User: What surface of human cadherin-23 does this minibinder cover?
Target: DQPSYQEAVFEDVPVGTIILTVTATDADSGNFALIEYSLGDGESKFAINPTTGDIYVLSSLDREKKDHYILTALAKDNPGDVASNRRENSVQVVIQVLDVNDCRPQF
Starting binder: GPPPKVPKELQKEVDKIFKNDKKQQKKAIKKLKKAGKGTPKAKKKIIFKIAKKNMKKVQKVIQKNQKKAAKA

Folding the sequences together gives this model.
């Protein structure tokens, strides 16, 4: 249903905060009860709960190091089924890191 | 195996959009300061508003890239 997921978080977001949830049911038919989610290259900053699709913060963010992330979330149905092509869908997840402390003098 | 990596071309396009967004945020904050309204709360509000507009641009680029990948 959505071609991509997008969320903005402030750089002081606490570790463990769920920032968005990916749902394969909205993108594909909900025929399958078992969906396994995975997240590509979260750079040790983000992870995904493989059962719920919740994307959460793994470690502190630093906007000066990186102010955005574009990641791939993968949803696999039939994780133990080899009878047909394993159906996989991917969606881009874009996370923008916002500066909470934007009042510093600039010279 | 692991999920596919984001294509380099898509990464570059998104990087450009965020660079422009950073410029727009600086302009908006400068405008607030000149008007005497540069409180931290006001700055957060305008930054978030600009970021939402930026995200729509990013979404369009991703959709275009997804169509190219499906064709290839």
């Amino acid at each position: 249903d959505q071609p991509s997921y997008q969320e903005a978080v402030f750089e002081d977001v606490p570790v463990g905060t769920i920032i968005l949830t990916v749902t394969a049911t909205d993108a594909d038919s909900g025929n399958f009860a078992l969906i396994e989610y995975s997240l590509g290259d979260g750079e040790s900053k983000f992870a995904i709960n493989p059962t719920t699709g919740d994307i959460y913060v793994l470690s502190s963010l630093d906007r000066e190091k990186k102010d955005h992330y574009i990641l791939t979330a993968l949803a696999k149905d039939n994780p133990g089924d080899v009878a047909s092509n394993r159906r996989e869908n991917s969606v881009q997840v874009v996370i923008q890191v916002l500066d909470v402390n934007d009042c510093r003098p600039q010279f | 195996g692991p999920p596919p990596k984001v294509p380099k071309e898509l990464q570059k396009e998104v990087d450009k959009i965020f660079k422009n967004d950073k410029k727009q945020q600086k302009k908006a904050i400068k405008k607030l300061k000149k008007a005497g309204k540069g409180t931290p709360k006001a700055k957060k509000k305008i930054i978030f508003k600009i970021a939402k507009k930026n995200m729509k641009k990013v979404q369009k680029v991703i959709q275009k890239n997804q169509k190219k990948a499906a064709k290839a």

Advisor: Its two helices and N-terminal loop lie across the target's strands and adjoining loops, where nonpolar and polar side chains mix. No binder here has been made or tested; all structures and binding effects are predictions.

User: Would p.Val14Ile + p.Phe18Val + p.Gln59Met hurt predicted binding?

Advisor: Yes, it would suffer. In the starting binder, Phe18 on helix 1 rests on target His68, Val94 and Gln96, Val14 grazes His68 and Ile70, and Gln59 on helix 2 meets target Pro3. The variant has no reliable pose, though losing the broad ring is a plausible cause.

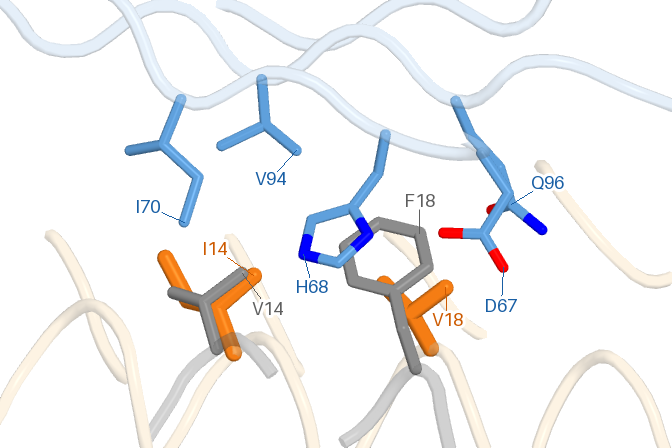
The p.Phe18Val + p.Val14Ile changes near target His68, Ile70, Val94 and Gln96, with old side chains gray, new ones orange and target residues blue. Only one of the repeated predictions is pictured each time, with dashes for its possible hydrogen bonds; the text goes by what most predictions agree on, which may be fewer bonds.

User: Is the starting binder predicted to attach better with p.Pro40Val + p.Ala51Leu?

Advisor: No, less well. On helix 2, Pro40 lies against target Cys103 and Ala51 skims target Gln96 and Leu98. Leucine might crowd that spot, but the variant's placement is too uncertain to tell.

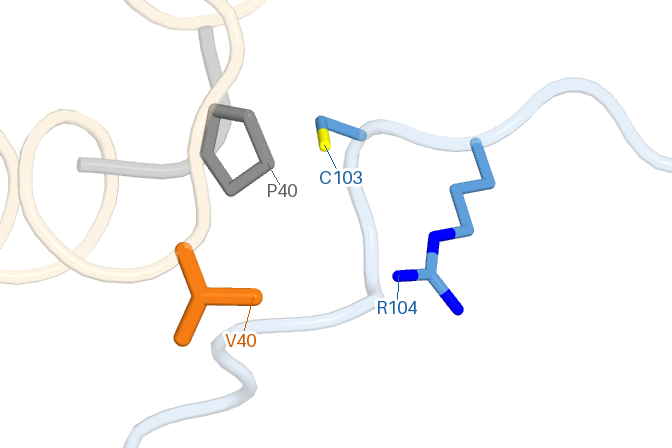
The p.Pro40Val change beside target Cys103 and Arg104.

User: What is the expected affinity change for p.Pro4His + p.Gln11Leu?

Advisor: A large decrease from the start. The backbone of binder Pro4 hydrogen-bonds to target Thr72, while Gln11 brushes target His68 and Ile70. Proline's rigidity may hold the loop in position, though no dependable model of the variant shows this.

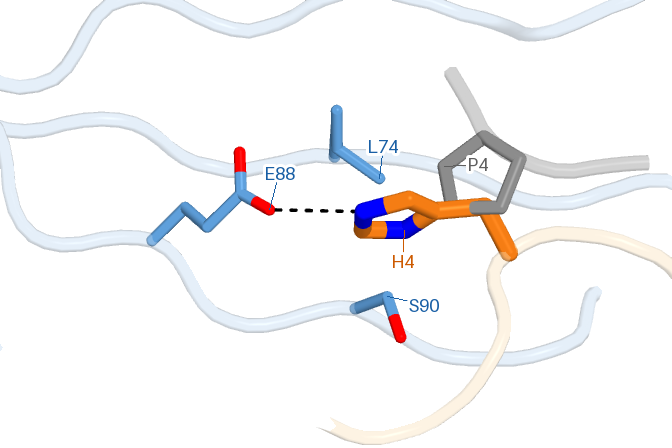
The p.Pro4His change near target Leu74, Glu88 and Ser90.

User: Is p.Lys22Glu + p.Lys44Arg tolerated without loss of predicted affinity?

Advisor: Yes, it even improves, making this the best design so far. Binder Lys44 leans on target Phe10 and Val100; arginine keeps Phe10 and forms a salt bridge with Asp12. Position 22 goes from scarcely touching the target to placing a negative charge near its Asp67. That makes arginine the likelier contributor, although neither change appears alone.

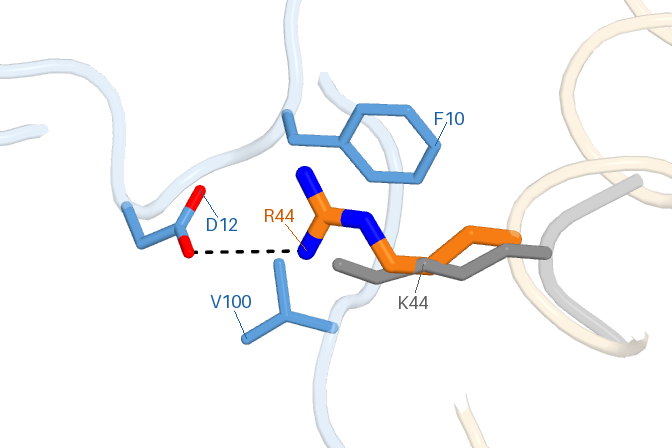
The p.Lys44Arg change with target Phe10, Asp12 and Val100.

User: Would adding p.Lys43Ile + p.Gln59Arg weaken modelled binding?

Advisor: No, it would hold steady, and neither is kept. Isoleucine stays against target Asp102 and Cys103 but loses lysine's salt bridge to Asp102. Arginine retains glutamine's contact with target Gln6 and adds a hydrogen bond to the Ser4 backbone. The effects may cancel.

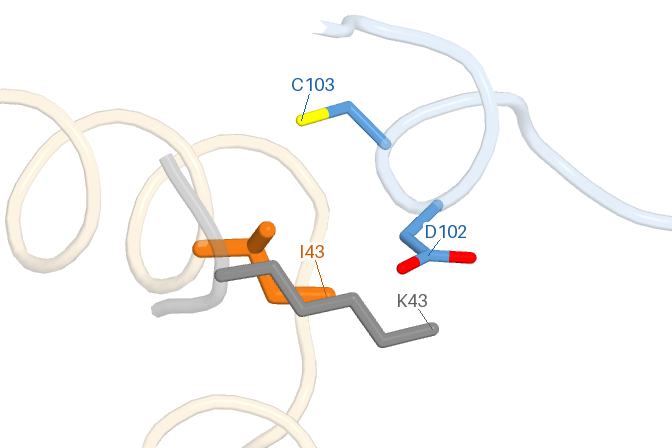
The p.Lys43Ile change beside target Asp102 and Cys103.

User: Is p.Asp15Gln + p.Phe18His + p.Ile47Leu predicted to attach better than the best design so far?

Advisor: No, less well. Binder position 15 loses its hydrogen bond to target His68. Histidine at 18 keeps only Gln96 of the ring's three target partners, and leucine at 47 keeps target Phe10 but releases Leu98. A new hydrogen bond from binder Asn54 to Gln96 apparently cannot compensate.

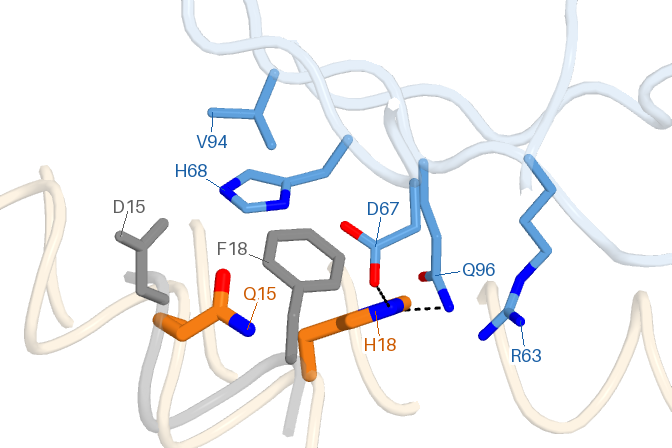
The p.Phe18His + p.Asp15Gln changes near target His68, Val94 and Gln96.

User: How is affinity expected to change with p.Gln25Ser + p.Lys43Asn + p.Met55Ser?

Advisor: It decreases. Binder Met55 spans target Gln6, Glu7 and Gln96, whereas serine reaches only Gln6. Position 43 loses its salt bridge, position 25 its faint contact, and Pro4 its bond to target Thr72. The shorter side chains probably leave too much surface uncovered.

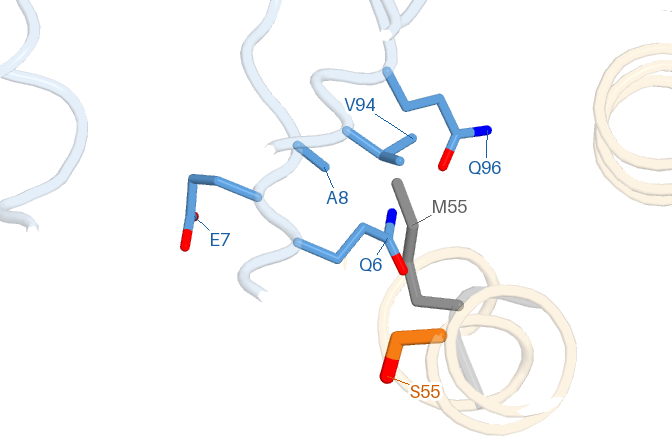
The p.Met55Ser change near target Gln6, Glu7 and Gln96.

User: Does predicted affinity survive p.Arg44Phe + p.Gln66Glu?

Advisor: No, it falls sharply. Phenylalanine cannot reproduce the salt bridge from binder Arg44 to target Asp12, and glutamate adds charge where Gln66 just reaches target Gln2, Pro3 and Gln92. The missing bridge is a reasonable suspect, but the variant cannot be placed with confidence.

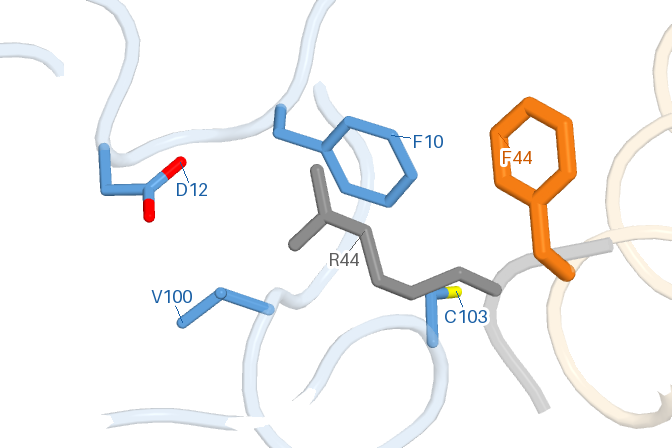
The p.Arg44Phe change near target Phe10 and Asp12.

User: Would modelled binding suffer with p.Ile47Arg + p.Gln59Arg?

Advisor: No, it would improve, and this becomes the best design so far. On helix 2, position 47 trades nonpolar contact with target Phe10 and Leu98 for a salt bridge to Asp99. Position 59 still rests on target Gln6. Since Arg59 also appeared in a neutral variant, the bridge to this acidic loop is the likelier explanation.

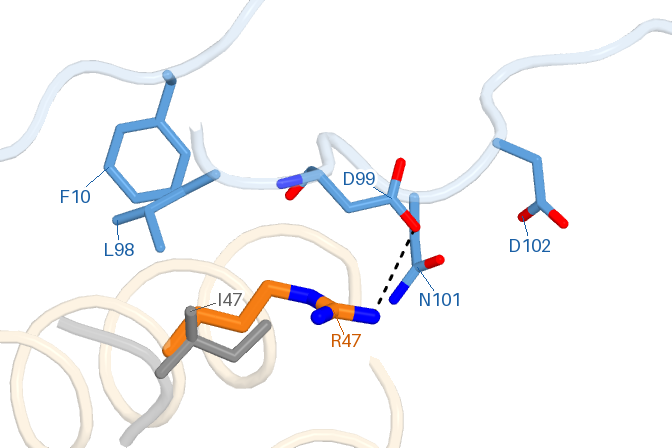
The p.Ile47Arg change with target Phe10, Leu98 and Asp99.

User: Does p.Asp15Glu + p.Phe18Ser + p.Arg59Val make that design attach better in the predictions?

Advisor: No, far less well. The longer glutamate loses the hydrogen bond to target His68. Serine hydrogen-bonds to target Asp67 and Gln96 but gives up the ring's packing, while valine still meets target Gln6. Binder Pro4 and Asp21 also lose their hydrogen bonds. New polar contacts seem a poor substitute for those lost.

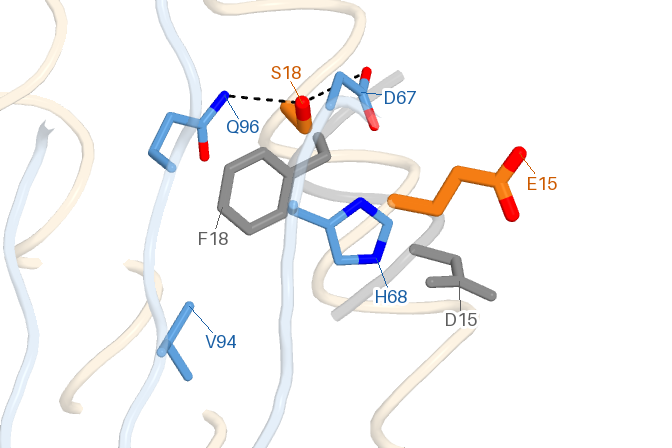
The p.Phe18Ser + p.Asp15Glu changes near target Asp67, His68, Val94 and Gln96.

User: What affinity change is expected from p.Phe18Leu + p.Asp21Glu + p.Glu22Pro?

Advisor: A decrease. Leucine holds target His68 but misses Val94 and Gln96, suggesting that greasiness alone is insufficient. Glu21 preserves the hydrogen bond to target Gln96. Proline removes the like charge near target Asp67 but may distort helix 1, and binder Arg47 loses its salt bridge.

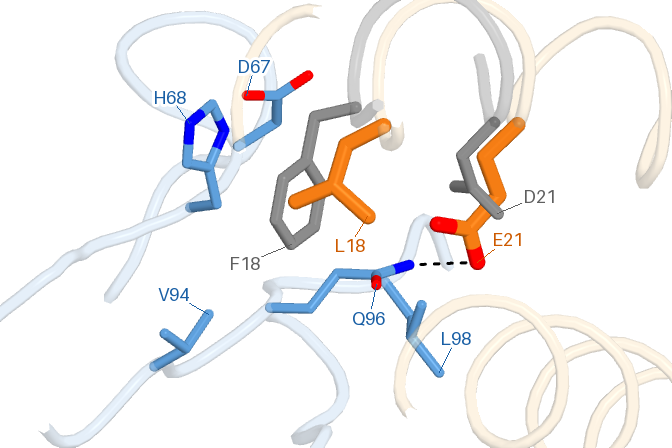
The p.Phe18Leu + p.Asp21Glu changes near target His68, Val94 and Gln96.

User: Is p.Pro3Ala + p.Glu22Arg + p.Ala51Glu tolerated in the predictions?

Advisor: No, affinity is lost. Binder position 3 keeps target Leu74 and swaps Gly40 for Leu39 and a backbone bond to Ser38. Arg22 pairs with target Asp67, and position 51 shifts from target Leu98 to Gln96. Meanwhile, binder Pro4 and Asp21 lose their hydrogen bonds and Arg44 leaves target Phe10, which may outweigh the gains.

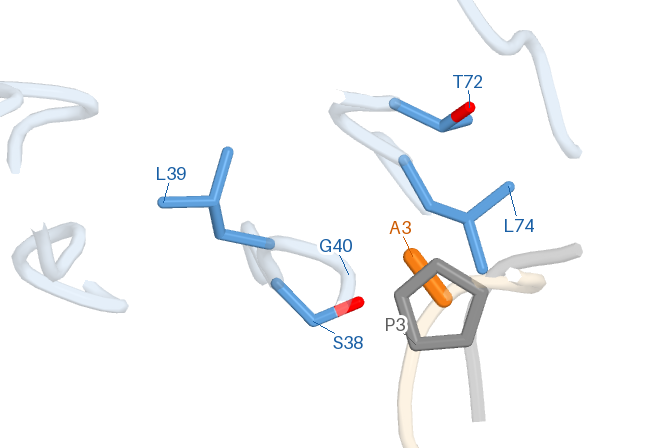
The p.Pro3Ala change near target Ser38, Leu39, Gly40 and Leu74.

User: Would p.Asp21Asn + p.Arg44Ile harm predicted binding?

Advisor: Yes, severely, and no trustworthy pose emerges. Asparagine could in principle keep the hydrogen bond from binder position 21 to target Gln96, but isoleucine cannot pair with target Asp12. That again hints at a need for positive charge at 44.

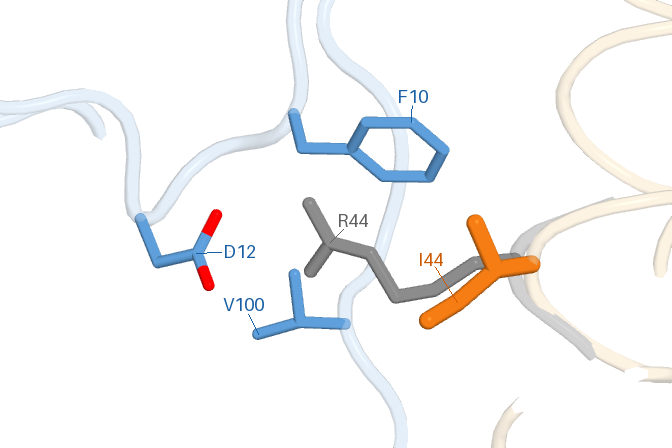
The p.Arg44Ile change near target Phe10, Asp12 and Val100, with the variant laid onto the earlier design's pose.

User: Is attachment predicted to be better after p.Asp15Ala + p.Ile29Tyr + p.Gln66Met?

Advisor: No, it is much worse. Alanine cannot hydrogen-bond to target His68, methionine only grazes target Gln2 where glutamine sat against it, and position 29 makes no lasting contact either way. The binder's bonds to target Thr72 and Asp99 also disappear, so the damage seems to spread.

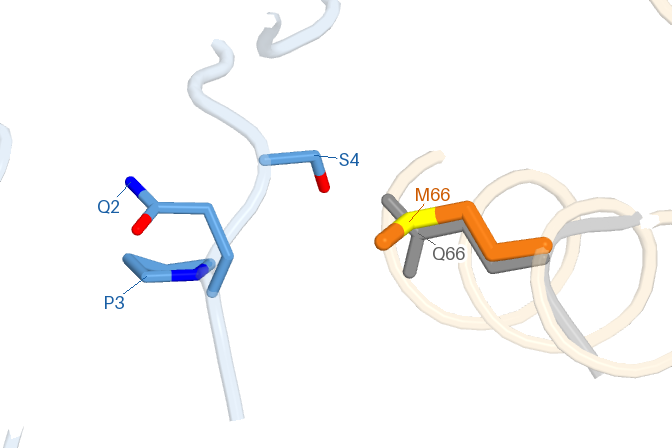
The p.Gln66Met change near target Gln2, Pro3 and Ser4.

User: What is the expected effect of p.Val6Ala + p.Asn20Gln on affinity?

Advisor: None to speak of, so the best design so far stands. In the binder's loop, alanine loosens valine's contact with target Ile70, which appears dispensable. Position 20 stays clear of the target with either side chain.

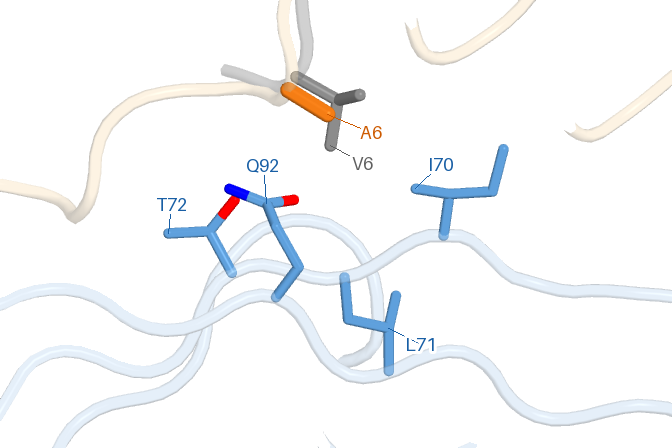
The p.Val6Ala change near target Ile70, Thr72 and Gln92.

User: Is p.Pro3Ile + p.Val6Ala + p.Glu22Arg tolerated without a predicted loss?

Advisor: Yes, affinity improves, giving a new best design so far. Isoleucine extends proline's contact with target Gly40 and Leu74 to Ser38, Leu39 and Thr72. Arg22 turns repulsion from target Asp67 into a salt bridge, despite nearby target Arg63, while Ala6 touches only lightly. Ala6 and Arg22 appeared earlier in variants that brought no gain, so the fuller packing may matter, but nothing isolates it.

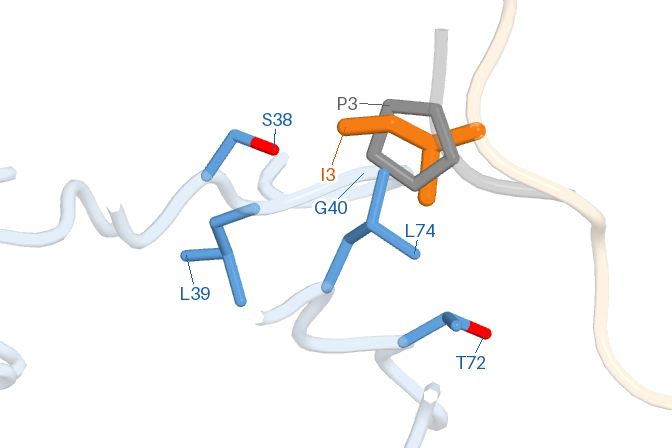
The p.Pro3Ile change with target Ser38, Leu39, Gly40, Thr72 and Leu74.

User: Would predicted binding suffer with p.Phe18Ile + p.Arg44Trp?

Advisor: Yes, greatly. This removes both the ring over target His68, Val94 and Gln96 and the charge facing target Asp12. With the variant's position unresolved, their shares of the loss are unknown.

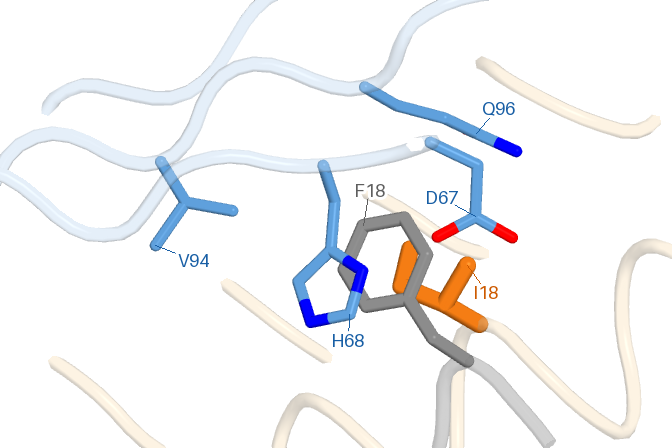
The p.Phe18Ile change near target His68, Val94 and Gln96.

User: Which design is best overall?

Advisor: The one carrying p.Pro3Ile + p.Val6Ala + p.Lys22Arg + p.Lys44Arg + p.Ile47Arg + p.Gln59Arg. It has a confidently modelled interface and is predicted to bind far better than the start.
Final binder: GPIPKAPKELQKEVDKIFKNDRKQQKKAIKKLKKAGKGTPKAKRKIRFKIAKKNMKKVRKVIQKNQKKAAKA

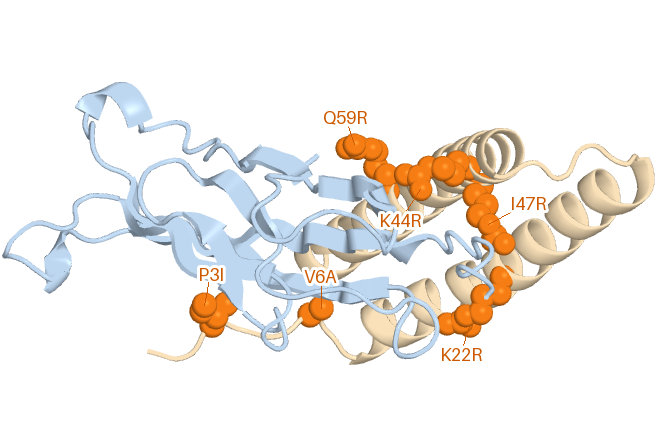
The final complex, with the target pale blue, the binder pale orange and side chains that differ from the start as orange spheres.

User: What does this target want from a binder?

Advisor: The predictions favor packing across its strands and positive charges at its acidic loops, though these are inferences from combined changes. For packing, they favor binder Phe18 over target His68, Val94 and Gln96, binder Ile3 against target Ser38 to Gly40 and Leu74, and a long side chain like Met55 over target Gln6. For charge, they favor arginines at 44, 47 and 22, facing target Asp12, Asp99 and Asp67. Binder Pro4, Asp15 and Asp21 supply hydrogen bonds to target Thr72, His68 and Gln96, while positions 6 and 20 look more forgiving.

The predictions argue against replacing Phe18 or Asp15, putting a nonpolar residue at 44, enlarging Ala51, or disturbing the loop's backbone bond to target Thr72.